# Side chains at the interface of a malate dehydrogenase minibinder

The target is malate dehydrogenase from Dikarya, possibly just one domain of the enzyme. Its site offers an exposed strand edge, a hydrophobic helical surface and loops bearing polar and charged groups.

Target sequence: MVKATVIGAAGGIGQPLSLLLKQSSLVTDLALYDVVNAPGVAADLSHINTPSIVTGYLPADGGLGKALKGADIVVIPAGVPRKPGMTRDDLFNVST

Starting binder, 68 residues: PIIINVHASSLRETLMSGLGVLETIALRPPPGEEARRKGLEEIARMRVRVEKFLEPVEAAAAAEHHHQ

A model of the two together, with the target as the first chain:
Amino acid sequence: MVKATVIGAAGGIGQPLSLLLKQSSLVTDLALYDVVNAPGVAADLSHINTPSIVTGYLPADGGLGKALKGADIVVIPAGVPRKPGMTRDDLFNVST
Amino acid sequence: PIIINVHASSLRETLMSGLGVLETIALRPPPGEEARRKGLEEIARMRVRVEKFLEPVEAAAAAEHHHQ
Repeated sequence: MVKATVIGAAGGIGQPLSLLLKQSSLVTDLALYDVVNAPGVAADLSHINTPSIVTGYLPADGGLGKALKGADIVVIPAGVPRKPGMTRDDLFNVST
Repeated sequence: PIIINVHASSLRETLMSGLGVLETIALRPPPGEEARRKGLEEIARMRVRVEKFLEPVEAAAAAEHHHQ
């Protein structure tokens, strides 16, 4: 049982990171936190056919504390990717 | 918890850092050697998928640079 939390999950670095983590069987719970749109990112990733549970959190109602509770790994992306906006379809459907 | 700061300025750096996060998870004190081996094998397969995903993206960028 491994909980991973991504802080800044809706950003250009956070979205492709979260997508890759959702693909893995090594993570059983994926918590996504950002000041905007983390629930939307979680909803998108929830359609990936892997058993892990993905949940999005916003600052309201202690969302950061909820995202961090029980986390084994906390990932904090920084920087700006040259080509942001990677989707589950792009990575999930890699040919071959 | 293990805290990992990911510093990335490209899609390649982002995805390679993500594989690094998964490797950190796989190398945590696991219940046994088989679980570690299976995790590392999964990461190796994901790396192949990531490299194949990146190949056309990076080839297109390189072709644009030389198309003059």

The binder's strand pairs with target residues Asp72 to Ala78. Its first helix lies against the target's Ile13, Pro16, Leu20 and Leu21, and its second runs from the target's Ser24 toward Met86 and Asp90. All structures and effects described here are predictions from models, with no experimental test behind them.

Each mutant is built on and compared with the baseline, the best design so far. Mutations always refer to the binder.

## The helices and the paired strand

Q: What happens when Pro29Leu in the first helix is combined with Ile43Val and Ala61Val in the second?

A: The trio is predicted to improve binding and becomes the baseline. Leu29 brushes the target's Leu26, whereas proline had no lasting contact. The smaller Val43 loosens its hold on that leucine, and position 61 stays clear of the target. The binder's Ala26 now packs against target Leu26 in place of binder Leu22, while binder Arg28 loses its salt bridge to target Asp72. Removing a proline may suit the helix, but this mutant cannot apportion the credit.

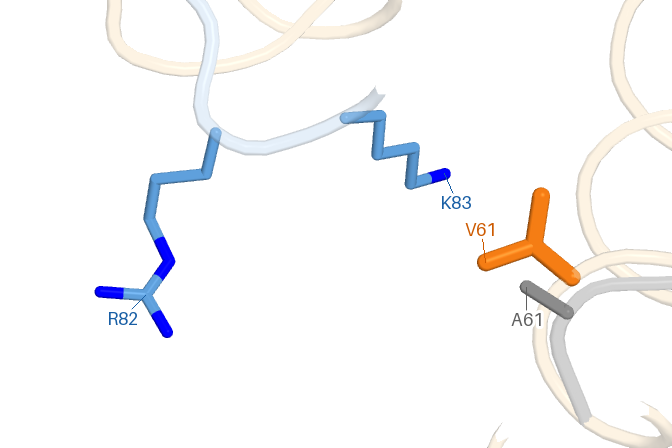
Ala61Val with target Arg82 and Lys83, showing the old side chain in gray, the new in orange and target residues in blue. Only one of the repeated predictions is pictured each time, with dashes for its possible hydrogen bonds; the discussion ignores those that don't recur across predictions.

Q: What does His7Glu do in the strand?

A: It is predicted to be neutral, and the baseline stands. Both side chains only graze the target's Ala78. Strands pair through their backbones, so a side chain this loosely engaged can plausibly take a charge at little cost.

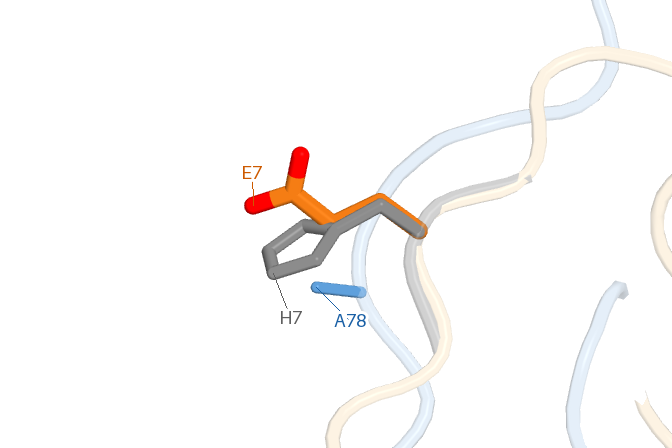
His7Glu with target Ala78.

Q: How does Val61Glu, late in the second helix, fare?

A: This mutation is predicted to be beneficial and is carried forward. Valine made no persistent contact, while glutamate lightly touches the target's Lys83. A negative charge near lysine may help, as may glutamate's greater preference for helices, though so faint a contact cannot settle the reason.

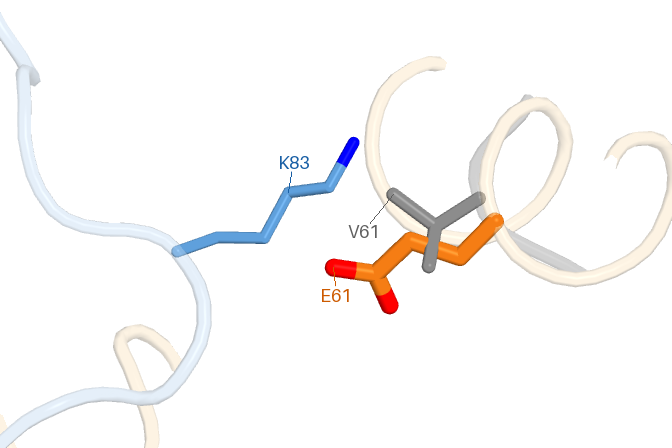
Val61Glu with target Lys83.

Q: What follows from three strand mutations, Ile2Val, Asn5Val and His7Phe?

A: They are predicted to be tolerated, without displacing the baseline. Val2 keeps isoleucine's backbone hydrogen bonds to target Asp72 and Val74 and its packing against Ile73. Val5 skims the target's Ile76, as asparagine did, and also Ala78, against which Phe7 rests more fully than histidine. The pairing survives, and the added hydrophobic surface brings no evident reward.

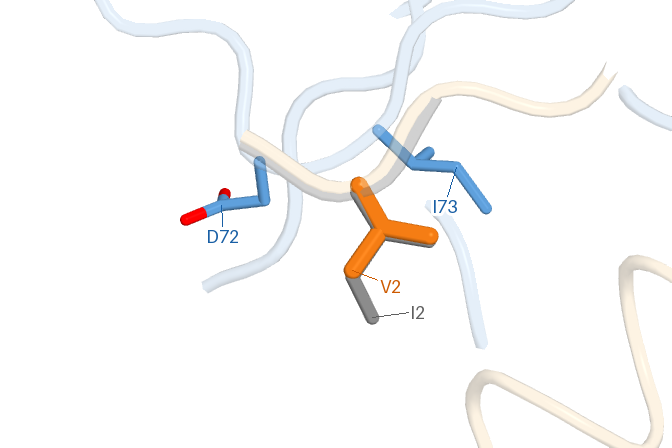
Ile2Val with target Asp72 and Ile73.

## The helical face

Q: What is the effect of Phe53Glu with Glu55Val in the second helix?

A: The pair is predicted to impair binding and is dropped. Phe53 lay against the target's Met86 and Leu91; glutamate engages neither, and position 55 is out of contact either way. The backbone hydrogen bond from binder Ser9 to target Arg82 also disappears. A carboxylate may be unwelcome beside this hydrophobic patch and the target's Asp90, although Glu55Val could contribute.

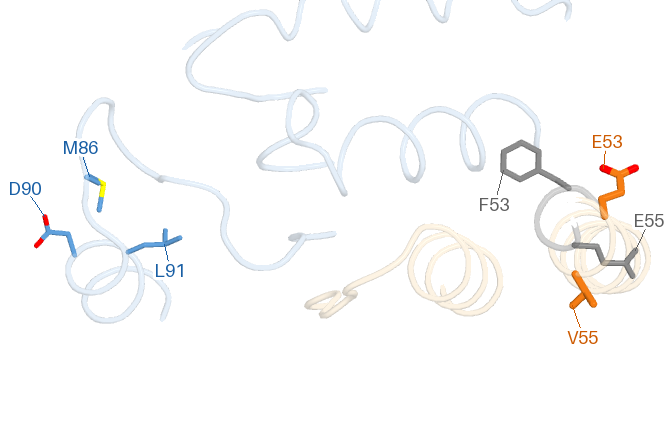
Phe53Glu and Glu55Val with target Met86, Asp90 and Leu91.

Q: How does the first helix respond to Val21Leu?

A: The mutant ranks lower. Valine fitted against the target's Leu21 and Val75, but leucine retains only Val75. Packing is also lost between binder Ile2 and target Ile73, and between binder Ile25 and target Val2. The longer side chain probably crowds a close fit and displaces its neighbors.

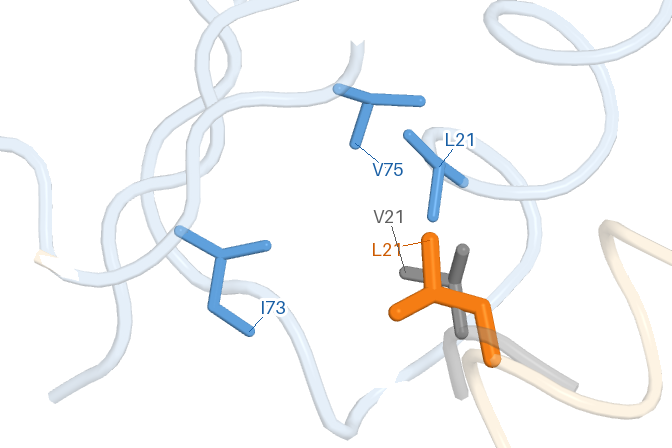
Val21Leu with target Leu21, Ile73 and Val75.

Q: What comes of Leu15Ile and Arg49Phe, one in each helix?

A: Together they are predicted to be severely damaging. Leu15 leaned on the target's Met86, whereas isoleucine merely brushes Leu20. Arg49 lay against the target's Phe92, and phenylalanine finds no stable partner. Binder Ser9 loses its backbone bond, and binder Leu19 and Val21 come away from target Leu20 and Leu21. Branching near the backbone at 15, or a rigid ring at 49, may unsettle the helices; either could be responsible.

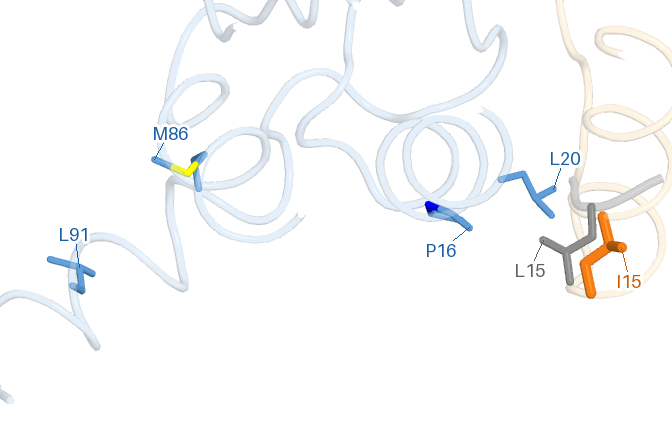
Leu15Ile with target Pro16, Leu20, Met86 and Leu91.

Q: Where does the combination of Ser9Thr, Leu19Ala and Phe53Tyr rank?

A: It ranks about level with the baseline, which stays. Thr9 preserves the loop's backbone bond to target Arg82, while Ala19 gives up most of leucine's contact with target Leu20. Tyr53 keeps the target's Met86, exchanges Leu91 for Asp90 and Val94, and hydrogen-bonds to Asp90. Gains and losses may cancel, or each may simply matter little.

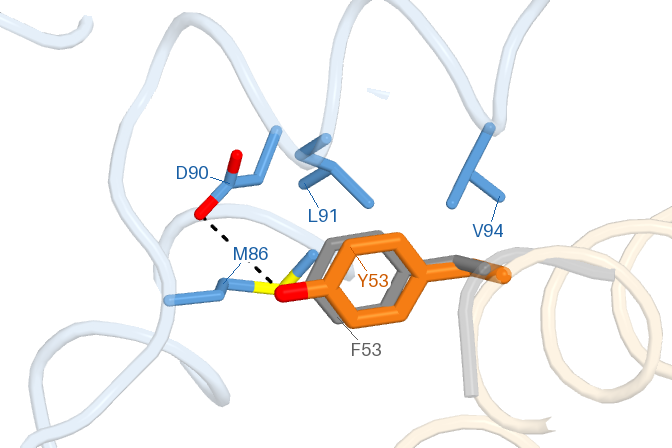
Phe53Tyr with target Met86, Asp90, Leu91 and Val94.

Q: What about Pro56Val in the second helix?

A: It is predicted to be neutral and is not kept. Neither residue has a sustained contact with the target. Proline often strains a helix, but replacing one evidently does not guarantee a gain.

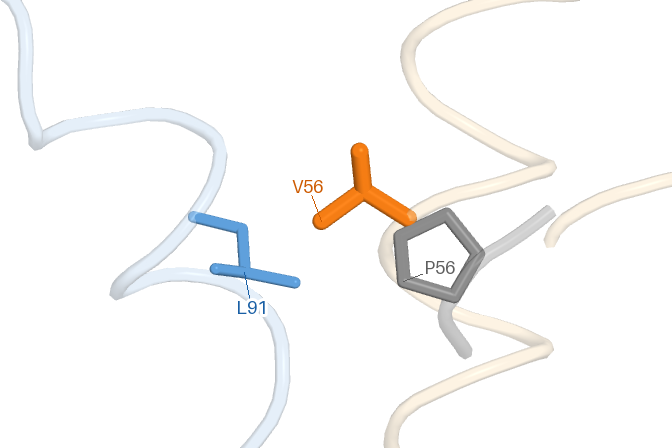
Pro56Val with target Leu91.

## The end of the first helix and other contact points

Q: What do Pro30Leu and Gly32Ser do in the loop between the helices?

A: They are predicted to be advantageous, and both enter the baseline. Leu30 lightly meets the target's Val2 and Leu26, where proline made no regular contact; position 32 remains uninvolved. Binder Leu29 now settles against target Val2 and Asp72, while binder Ala26 eases off target Leu26. The altered loop may seat the helix end better, though neither mutation is isolated.

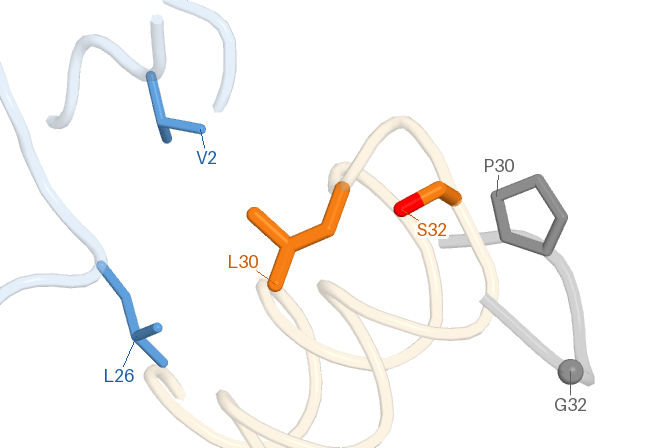
Pro30Leu and Gly32Ser with target Val2 and Leu26, the old binder laid onto the new pose.

Q: How does Ala26Glu in the first helix compare?

A: It is predicted to be deleterious. Both residues just reach the target's Leu26, but binder Glu42 loses its side-chain hydrogen bonds to target Ser24 and Ser25. New packing elsewhere, including binder Val50 against target Phe92, does not compensate. An added charge beside a leucine may disturb this corner.

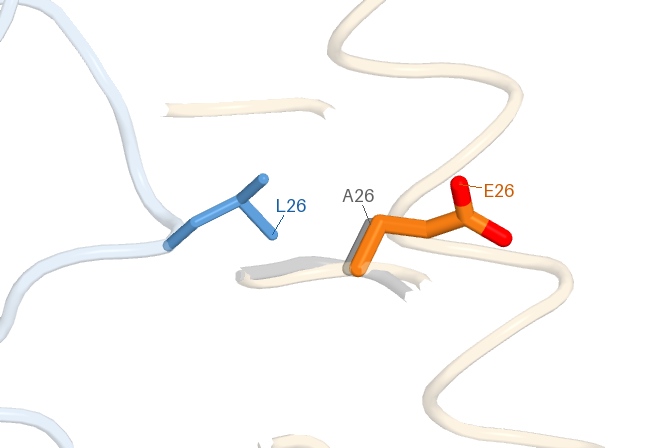
Ala26Glu with target Leu26.

Q: What results from Ile3Met and Ala8Asn in the strand, plus Leu30Phe in the loop?

A: This mutant is predicted to impair binding. Met3 and Phe30 make fuller contact than their predecessors, with target Val74 and Leu26 respectively. However, Ala8 nestled against target Ile13 and formed a backbone bond to Ala78, and asparagine manages only glancing contacts. Binder Leu29 also leaves target Val2 and Asp72. Crowding at the strand's end or in the loop could explain the decline.

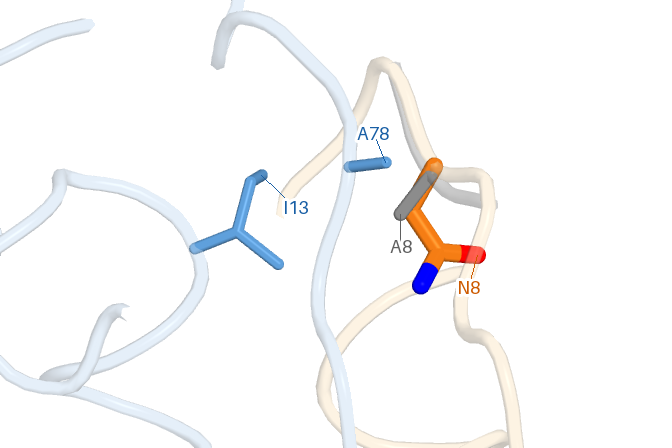
Ala8Asn with target Ile13 and Ala78.

Q: What does Arg49Met do on its own?

A: It is predicted to be tolerated, leaving the baseline unchanged. In this baseline, arginine only grazes the target's Gln23; methionine instead lies against Val94. Neither the positive charge nor the new hydrophobic contact appears decisive.

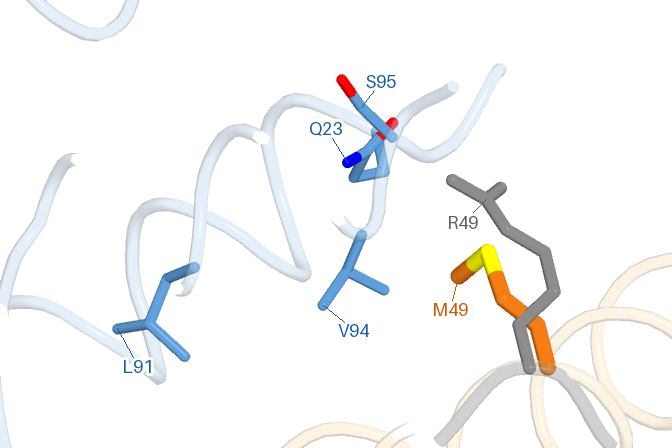
Arg49Met with target Gln23, Leu91, Val94 and Ser95.

Q: What happens with Leu29Pro, which restores the starting residue?

A: The reversal ranks lower, so leucine stays. Leu29 packed against the target's Val2 and Asp72, and proline holds neither. This single mutation shows that leucine is favored in the present baseline, probably for its reach and its compatibility with a helix.

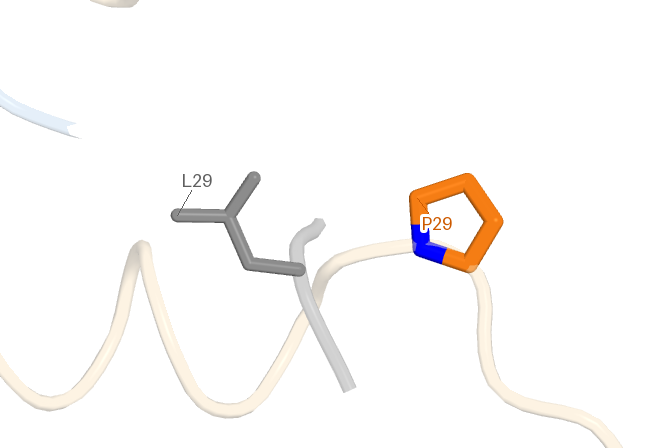
Leu29Pro, with the old binder laid onto the new pose and no target residue close enough to draw.

## Around the margins of the site

Q: How do Thr24Leu and Arg49Thr, one in each helix, perform?

A: The pair is predicted to be neutral and is set aside. Position 24 skims the target's Ile73 with either side chain, and Thr49 loses arginine's faint contact with target Gln23. Binder Val21 parts from target Leu21, and binder Glu42 loses its bond to target Ser24, suggesting that neither contact is indispensable.

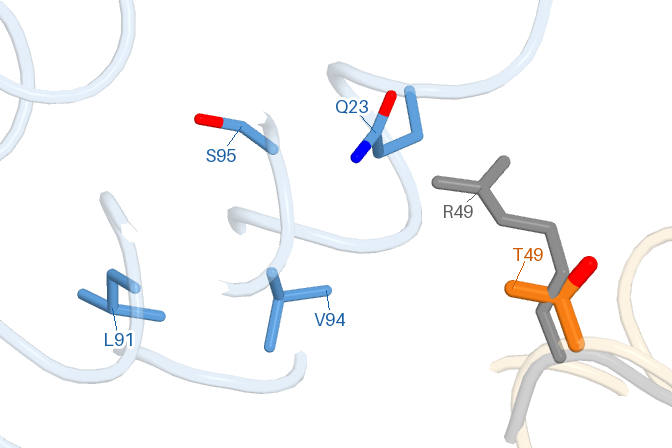
Arg49Thr with target Gln23, Leu91, Val94 and Ser95.

Q: What does the strand make of His7Gln?

A: The ranking is essentially unchanged, and histidine remains. Glutamine sits more closely against the target's Ala78, and binder Val6 picks up target Pro77. Given the similar outcomes with glutamate and phenylalanine, position 7 appears permissive.

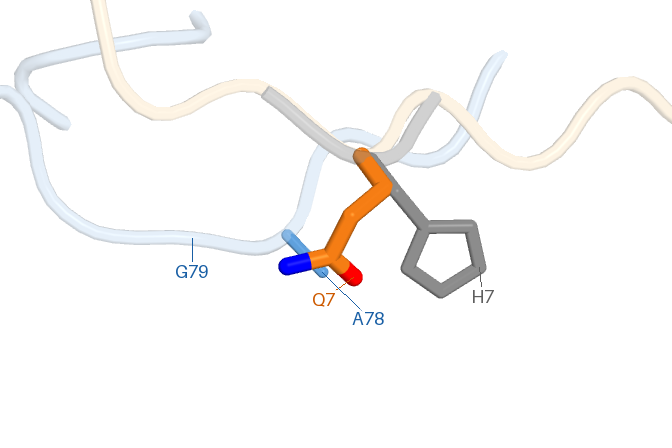
His7Gln with target Ala78 and Gly79.

Q: What follows from Asn5Ile in the strand and Thr14Val in the first helix?

A: They are predicted to be tolerated but are not adopted. Ile5 brushes target Ile76, as asparagine did, along with Ala78. Val14 keeps threonine's packing against target Ile13, Pro16 and Leu17. These two side chains have nearly the same shape, which seems to count for more here than the hydroxyl.

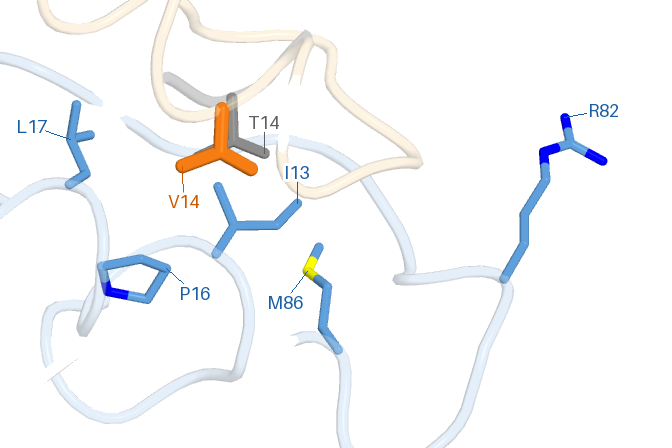
Thr14Val with target Ile13, Pro16, Leu17, Arg82 and Met86.

Q: What is the outcome of Ser10Ala, in the loop after the strand, with Phe53Ser?

A: The mutant ranks about the same as the baseline, which is retained. Ala10 just touches the target's Arg82, where serine had no steady partner. Ser53 surrenders the ring's packing against target Met86, Asp90 and Leu91, and only grazes Val94. The contacts do not explain why this costs so little. It suggests that the Phe53Glu mutant suffered from its charge or its companion mutation more than from losing the ring.

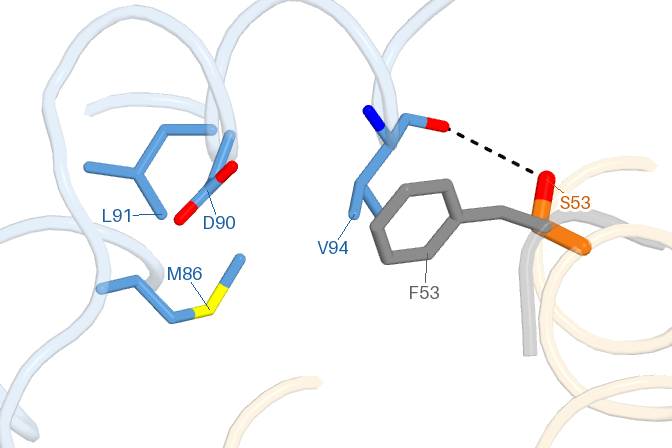
Phe53Ser with target Met86, Asp90, Leu91 and Val94.

## The whole interface

The best design carries Pro29Leu, Pro30Leu, Gly32Ser, Ile43Val and Ala61Glu, the last reached by way of valine. It ranks far above the start, and its interface is predicted with confidence.

Final binder: PIIINVHASSLRETLMSGLGVLETIALRLLPSEEARRKGLEEVARMRVRVEKFLEPVEAAEAAEHHHQ

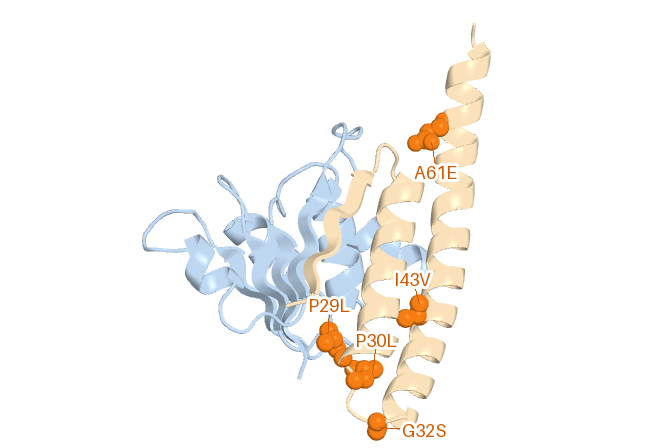
The final complex, with the target pale blue, the binder pale orange and side chains that differ from the start as orange spheres.

The predictions favor a strand whose residues 2, 4, 6 and 8 pair through the backbone with the target's Asp72 to Ala78. Side chains at binder positions 5 and 7 can vary, while small Ala8 is best retained.

On the first helix, they favor closely fitted, largely hydrophobic side chains: binder Leu11, Leu15 and threonine or valine at 14 around target Pro16, compact Val21 against target Leu21 and Val75, and Ile25 and Leu29 against target Val2. The binder's Leu30 and Ser32 are favored as a pair.

On the second helix, binder Glu42 hydrogen-bonds to the target's serines, and Met46 covers target Leu20. Glutamate is favored at 61, near target Lys83, which forms a salt bridge with binder Glu64. Position 53 accepts phenylalanine and, alongside other mutations, tyrosine or serine.

The predictions argue against leucine at binder position 21, glutamate at 26 and proline at 29. They also disfavor, as combinations, Phe53Glu with Glu55Val, Ala8Asn with Ile3Met and Leu30Phe, and above all Leu15Ile with Arg49Phe.